Changes to a minibinder against a Chitinimonas PilZ domain-containing protein

Target sequence: MRMSQHDQTPEQRRAYYRLMTLEVAPLSCFVPVQGDEVEIDLVDLSAGGLGILGYMPGLLLRPGVKYRGIRIELPKLGTLVADIEIRVVNDITLRNGIRTTRSGAQFLNLGTPAQNLIQRYILQAERDRLAKLKP

Starting binder, 74 residues: QKSLDELFEELEKKADPEIMQLLREIYEEVKDSPIMRKALQRFLQELLKKDPRYYYEHIVSFSAQIEEMIEEEQ

Predicted structure:
């Protein structure tokens, strides 16, 4: 059963809102690959998963692929280690003709403390963004 | 805090000409928006800290983020 998002209030959408503002510090995310780490760029984060924009050599971005032990550095709050499964991969073409991808991944077996840490970060990041907009 | 000119000068020492051309194209796209110019400045400051072998992929990701921001404001 697919969960519907069209009935969400603006406040509910903010709980799942993409961390995709150019005025917020970027998130560092590292995927272990064959004894090394590959840094990827996150475009959104929620308690349920994350969005990846672009791709890196050495990463297979295909639905069903799992990555264990990825490391997300949450500024001011610490480091989160989690497992993910790639759920969707969409091709996109930029205005200049460059092709890239937007991928969605789901957290696997994320415990309540980790879920709470992500929610705290999202709320703090939204508060910091709103504070920069006030006169 | 380094100016965009200073950041471009530093990156030119690390990046190949194709990368620098991509960065100049992004600059031309954002130069008339103070908010987006500042976003580029922050991105370049972080890019300098990263492995130059992967500059292309990070730049493409940044370009895609810029396009998504522009589309959301329309």
């Amino acid at each position: 059963m697919r969960m519907s998002q069209h009935d969400q209030t603006p406040e509910q959408r903010r709980a799942y809102y993409r961390l995709m503002t150019l005025e917020v510090a970027p998130l560092s995310c590292f995927v272990p690959v064959q004894g090394d780490e590959v840094e990827i760029d996150l475009v959104d984060l929620s308690a349920g998963g994350l969005g990846i924009l672009g791709y890196m050599p050495g990463l297979l971005l295909r639905p069903g692929v799992k990555y264990r032990g990825i490391r997300i550095e949450l500024p001011k709050l610490g480091t989160l280690v989690a497992d993910i499964e790639i759920r969707v991969v969409n091709d996109i073409t930029l205005r200049n003709g460059i092709r890239t991808t937007r991928s969605g991944a789901q957290f696997l077996n994320l415990g309540t403390p980790a879920q709470n840490l992500i929610q705290r970060y999202i709320l703090q990041a939204e508060r910091d963004r709103l504070a920069k907009l006030k006169p | 805090q380094k100016s965009l000119d200073e950041l471009f000068e530093e990156l030119e020492k690390k990046a190949d000409p194709e990368i620098m051309q991509l960065l100049r194209e992004i600059y031309e796209e954002v130069k008339d928006s103070p908010i987006m110019r500042k976003a580029l400045q922050r991105f370049l400051q972080e890019l300098l800290k990263k492995d130059p072998r992967y500059y292309y992929e990070h730049i493409v990701s940044f370009s895609a983020q810029i396009e998504e921001m522009i589309e959301e404001e329309q």

The site on the target took in strand residues E39, D41, V43, L53, L94, I98, T100 and R102, plus the loops around L22, M56 and R95. The binder faced it mainly with helices 3 and 4 and the loop between them. Nothing here was measured: structures and outcomes alike were computed predictions.

All changes were made in the binder, and target residues are labelled as such. Each step started from the best design so far, called the reference, and was compared with it.

Step 1. I35V+A64E changed a helix 3 residue with no consistent contact and a helix 4 alanine resting on target L53. What the pair did, basically, was cut predicted binding sharply, and it was dropped. The variant could not be placed reliably. A charge beside that leucine may have been costly, though A64E was not tested alone.

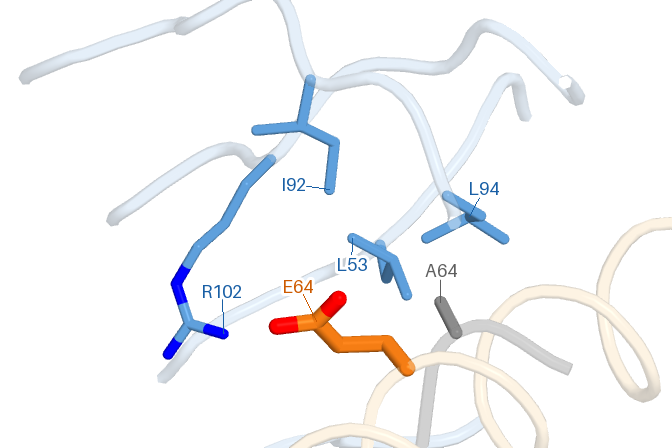
A64E with target L53, I92, L94 and R102; close-ups show the old side chain in gray, the new in orange and target residues in blue. The close-ups each come from a single predicted structure, whose polar contacts are dashed; the text counts only contacts that most of the models share.

Step 2. V60F+E67Q altered helix 4, where V60 lay against target I98 and T100, and E67 touched target L94 and hydrogen-bonded to the target R95 backbone. Carrying both, the binder was predicted to bind far worse than the reference. No dependable binding arrangement emerged, so crowding by the phenylalanine remained only a guess.

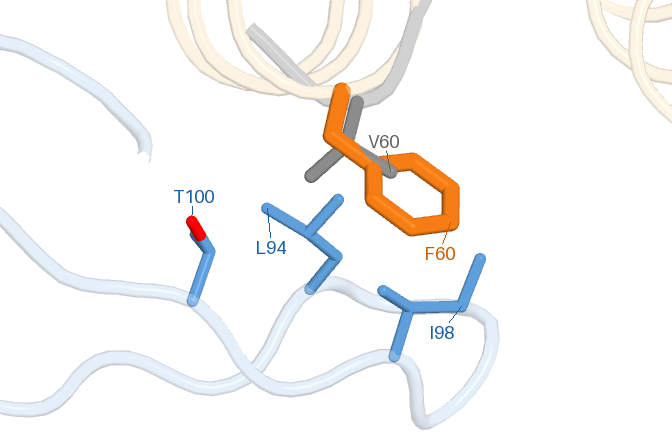
V60F with target L94, I98 and T100, the variant overlaid on the earlier design's pose.

Step 3. E46Q+S61G changed a helix 3 glutamate on target P26 and a helix 4 serine that touched target D41 and hydrogen-bonded to the target L53 backbone. Scoring the pair suggested better binding, and it became the reference. Q46 kept its contact, G61 only grazed target L53, and binder K50 gained a hydrogen bond to target S28 and a salt bridge to target D41. Less bulk at 61 or less negative charge at 46 may have helped the binder settle.

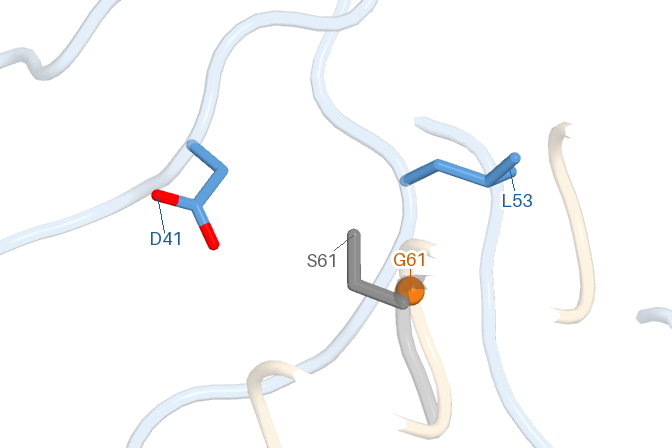
S61G with target D41 and L53.

Step 4. E67D+E68S shortened two helix 4 glutamates, the first against target L94 and R95, the second salt-bridged to target R102. Should both be made, the prediction ran, recognition would deteriorate. D67 kept the backbone hydrogen bond but no longer reached target L94, and S68 lost the bridge. Either loss could have been responsible.

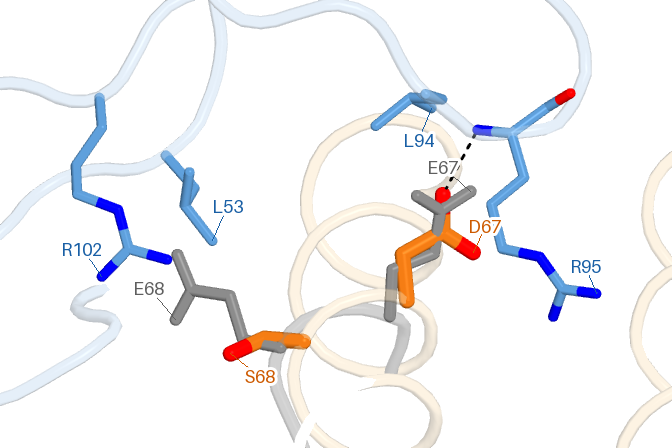
E67D+E68S with target L53, L94, R95 and R102.

Step 5. I66L moved the branch point of a helix 4 side chain lying against target L22. Under this change, the modelled interface became weaker. L66 only skimmed that residue, and a salt bridge gained between binder E72 and target R18 did not compensate. Both side chains are hydrophobic, so shape probably mattered.

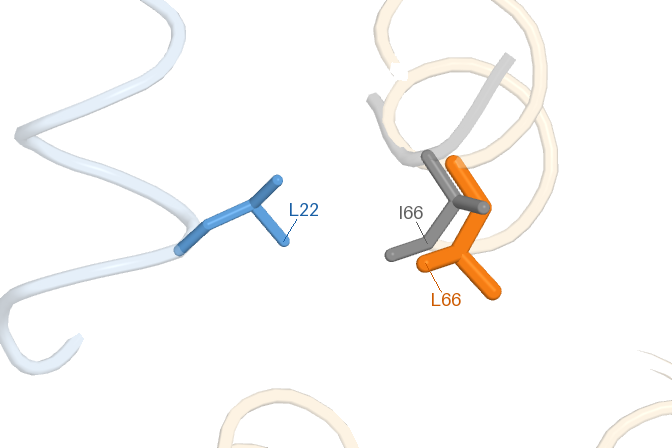
I66L with target L22.

Step 6. H58Y+V60L enlarged two helix 4 residues. H58 had touched target E39 and M56 and hydrogen-bonded to target D41, while V60 had met target I98 and T100. What this did was reduce predicted binding. Y58 bonded to the target E39 backbone instead, and L60 traded target T100 for Y55. The original hydrogen bond or the compact valine may have fitted better.

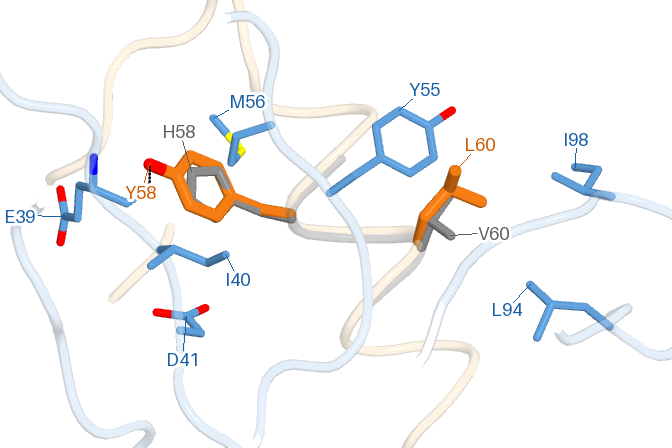
H58Y+V60L with target E39, D41, Y55, M56 and I98.

Step 7. Y54G+Y56F changed a loop tyrosine on target P57 and a helix 4 tyrosine on target I98. Carrying these, the binder was expected to bind worse than the reference. F56 held its contact, but G54 did not, and binder K50 lost target S28, E39 and D41. Glycine may have loosened the loop holding that lysine.

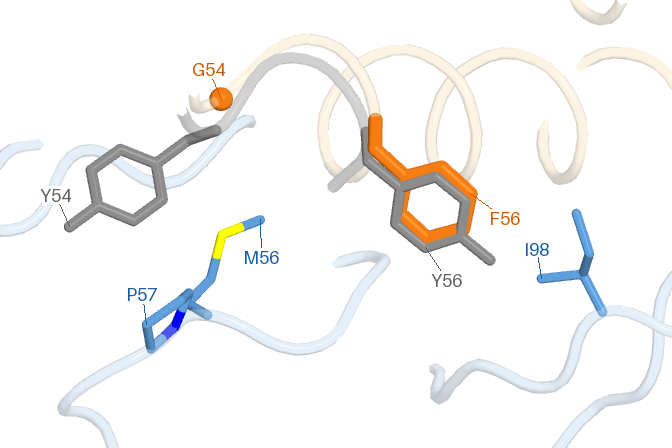
Y54G+Y56F with target M56, P57 and I98.

Step 8. A64E+Q65E put two acids into helix 4, where A64 had met target L53 and Q65 had met target L22, V43 and L53. Scoring them suggested much poorer binding, with no trustworthy placement on the target. Burying carboxylates against hydrophobic side chains is expensive, which could explain both this result and step 1.

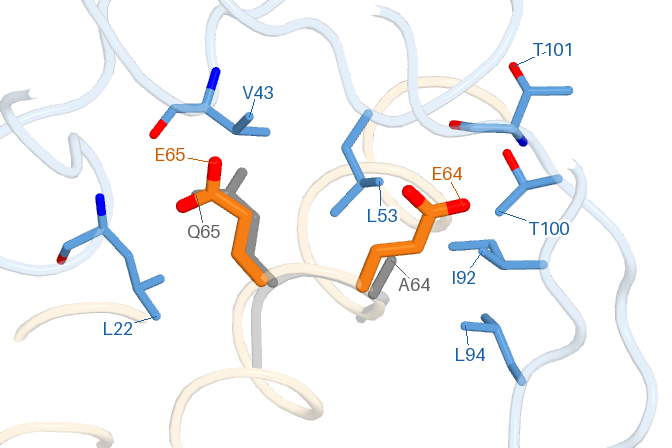
A64E+Q65E with target L22, V43, L53, I92 and L94, the variant overlaid on the earlier design's pose.

Step 9. F62E replaced a helix 4 ring that leaned on target L22. Were it made, recognition was predicted to deteriorate severely. E62 found no lasting partner, and the binder sat differently on the target. The ring had probably helped set the orientation, through its hydrophobic contact or by supporting the binder's own fold.

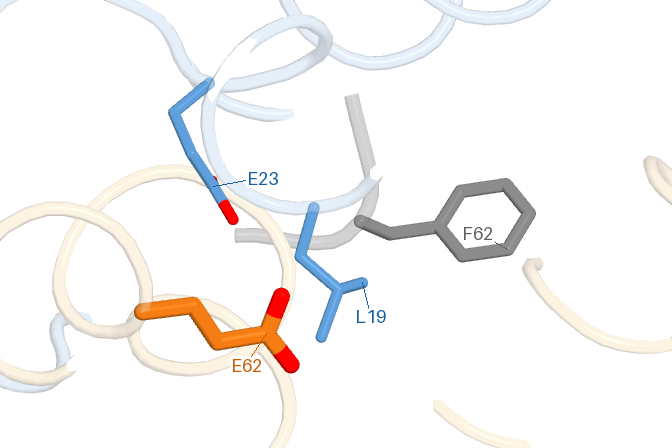
F62E with target L19 and E23, the old binder overlaid on the variant's pose.

Step 10. F43L trimmed a helix 3 residue that only brushed target P26. Under it, the computed interface became weaker. That light contact disappeared, as did the links from binder K50 to target S28 and from binder H58 to target E39. The phenylalanine may have served mainly to position other interface residues.

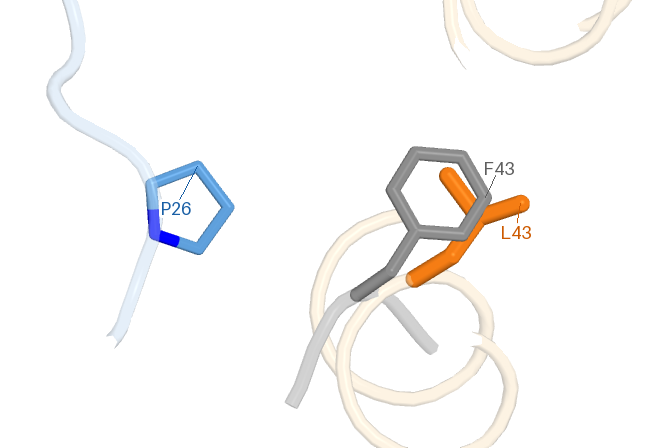
F43L with target P26.

Step 11. E57Y replaced a helix 4 glutamate lying against target M56 and P57. What it did, basically, was boost predicted binding, and it was carried forward. Y57 kept both contacts and added target Y55, although binder K50 lost its bonds to target S28 and D41. An aromatic ring probably suited this largely nonpolar loop better than a carboxylate.

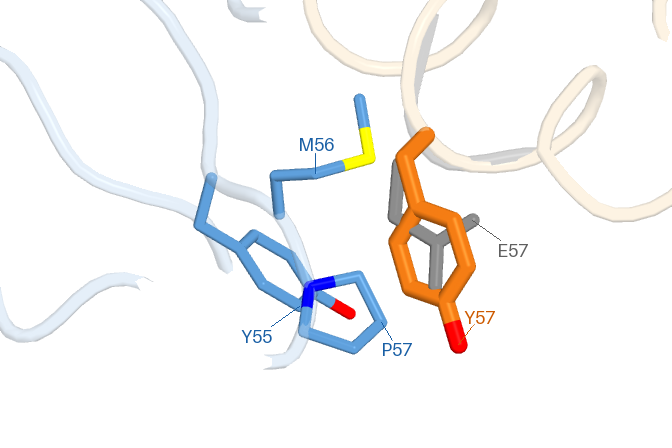
E57Y with target Y55, M56 and P57.

Step 12. Q46S+M69A shrank a helix 3 residue on target P26 and a helix 4 residue on target L22. Carrying both, the binder was predicted to bind better, and it became the reference. S46 retained its contact, while A69 hardly reached its partner. Binder K50 regained target S28 and D41, and binder I35 met target E23. Smaller side chains may have allowed closer seating, though neither change was isolated.

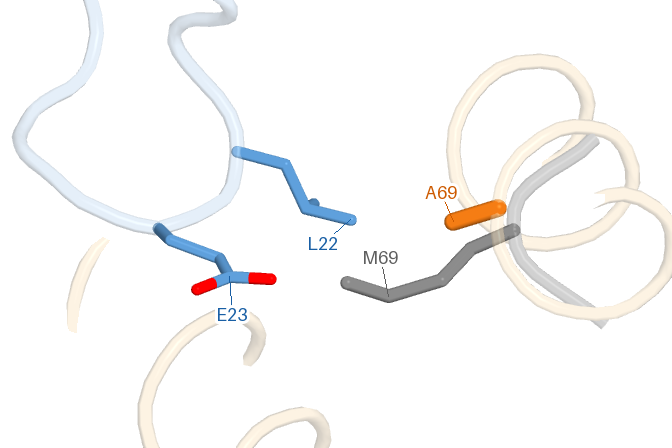
M69A with target L22 and E23.

Step 13. E9A+E29L removed a helix 1 acid with no regular target partner and a helix 2 acid salt-bridged to target R95. Scoring them suggested essentially unchanged binding, so the reference stayed. L29 only grazed the arginine, while binder E25 gained a hydrogen bond to target N96. The bridge was perhaps worth little, or its loss was offset.

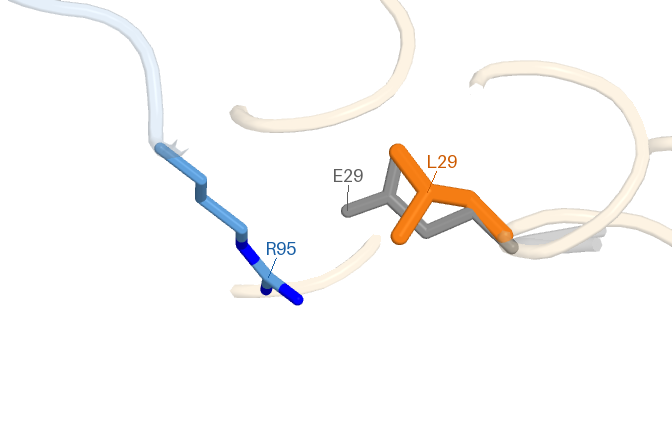
E29L with target R95.

Step 14. A64V+E67W enlarged the alanine on target L53 and the glutamate on target L94 and R95. Should both be made, recognition was expected to deteriorate greatly. V64 added target I92 and L94, but W67 lost the backbone hydrogen bond, and binder R42 and S46 lost contacts in the target's V24 to P26 stretch. Extra bulk on helix 4 may have levered helix 3 away.

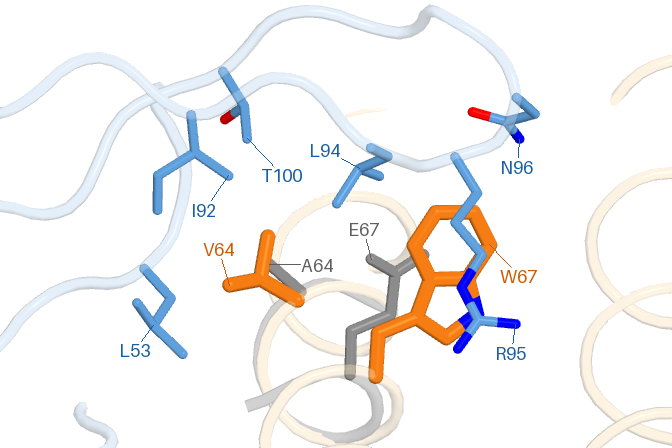
A64V+E67W with target L53, I92, L94 and R95.

Step 15. G61D+F62L changed the glycine skimming target L53 and G54, and the ring on target L22. Under this pair, the modelled interface became far weaker. D61 sat close to target D41, L62 lost the ring's contact, and binder R42 lost target V24 and P26. Repulsion between the aspartates and the missing ring were both plausible causes.

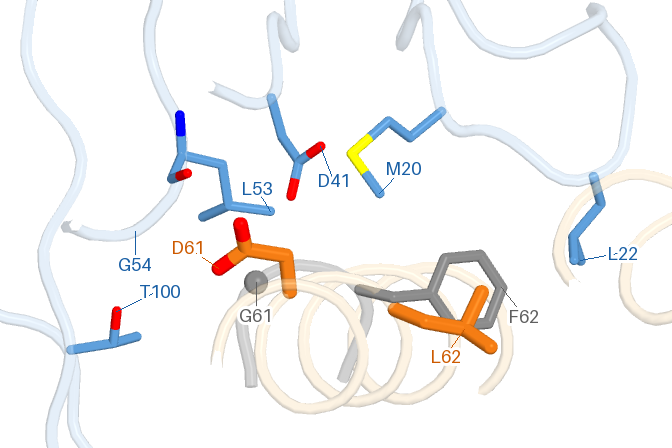
G61D+F62L with target L22, D41, L53 and G54.

Step 16. E25Q+E71D changed a helix 2 residue just reaching target N96 and a helix 4 residue without a persistent contact. What they did was leave predicted binding about as it was, and they were not kept. Their own contacts stayed the same, suggesting peripheral positions.

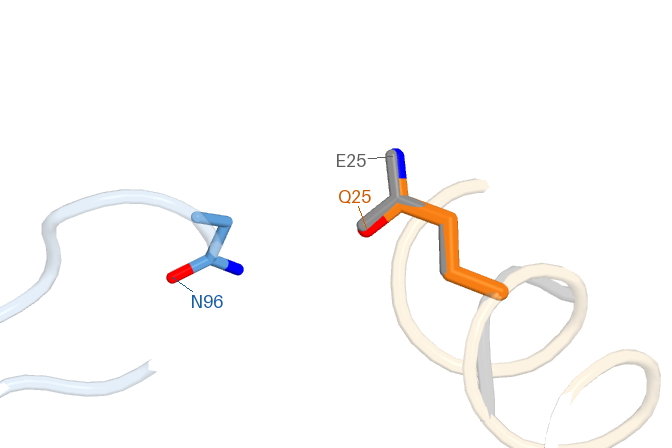
E25Q with target N96.

Step 17. I35R+E72A replaced the helix 3 isoleucine on target E23 and a helix 4 glutamate that had no stable partner in the reference. Carrying these, the binder was predicted to bind much like the reference, which stayed. R35 added a salt bridge to target E23, and A72 remained unengaged. The contacts did not explain why the bridge brought no gain.

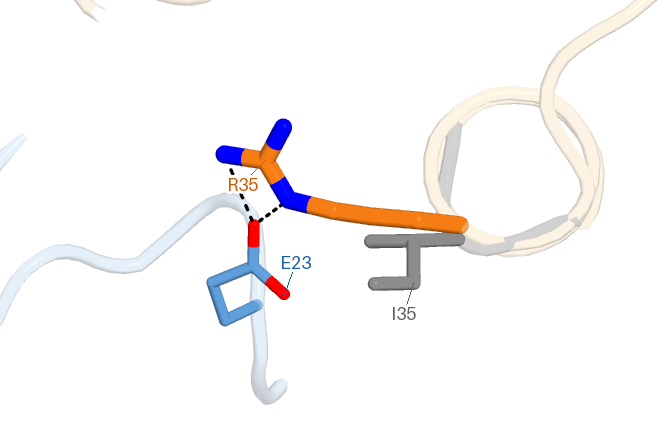
I35R with target E23.

The best design overall came from step 12 and carried E46S+E57Y+S61G+M69A relative to the start. It was predicted to bind far better than the starting binder, with a confidently modelled interface.

Final sequence: QKSLDELFEELEKKADPEIMQLLREIYEEVKDSPIMRKALQRFLQSLLKKDPRYYYYHIVGFSAQIEEAIEEEQ

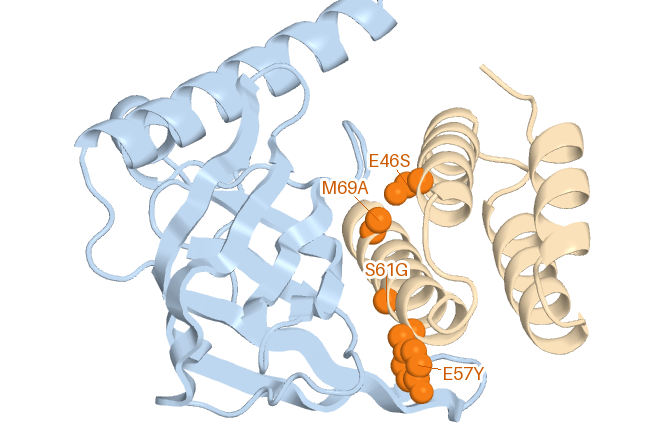
The whole final complex, with the target pale blue, the binder pale orange and side chains that differ from the start as orange spheres.

For this target, the predictions favored a closely fitting helix 4. That meant small binder residues, G61 and A64, over target L53, and aromatic ones at 57 against the target's Y55 to P57 loop and at 62 against target L22. Binder V60, Q65 and I66 were best left alone, as were the polar links from H58 to target D41, E67 to the target R95 backbone and E68 to target R102. Elsewhere in the binder, R42 held the backbone of target L22 to V24, K50 paired with target E39 and D41, and the rings of F43 and Y54 appeared to give support. Small residues at binder 46 and 69 were favored together.

The predictions argued against acids at binder 61, 62, 64 and 65, and against added bulk at 58, 60, 64 and 67. Only positions 43, 57, 62 and 66 were changed singly, so the other preferences rested on paired changes or modelled contacts.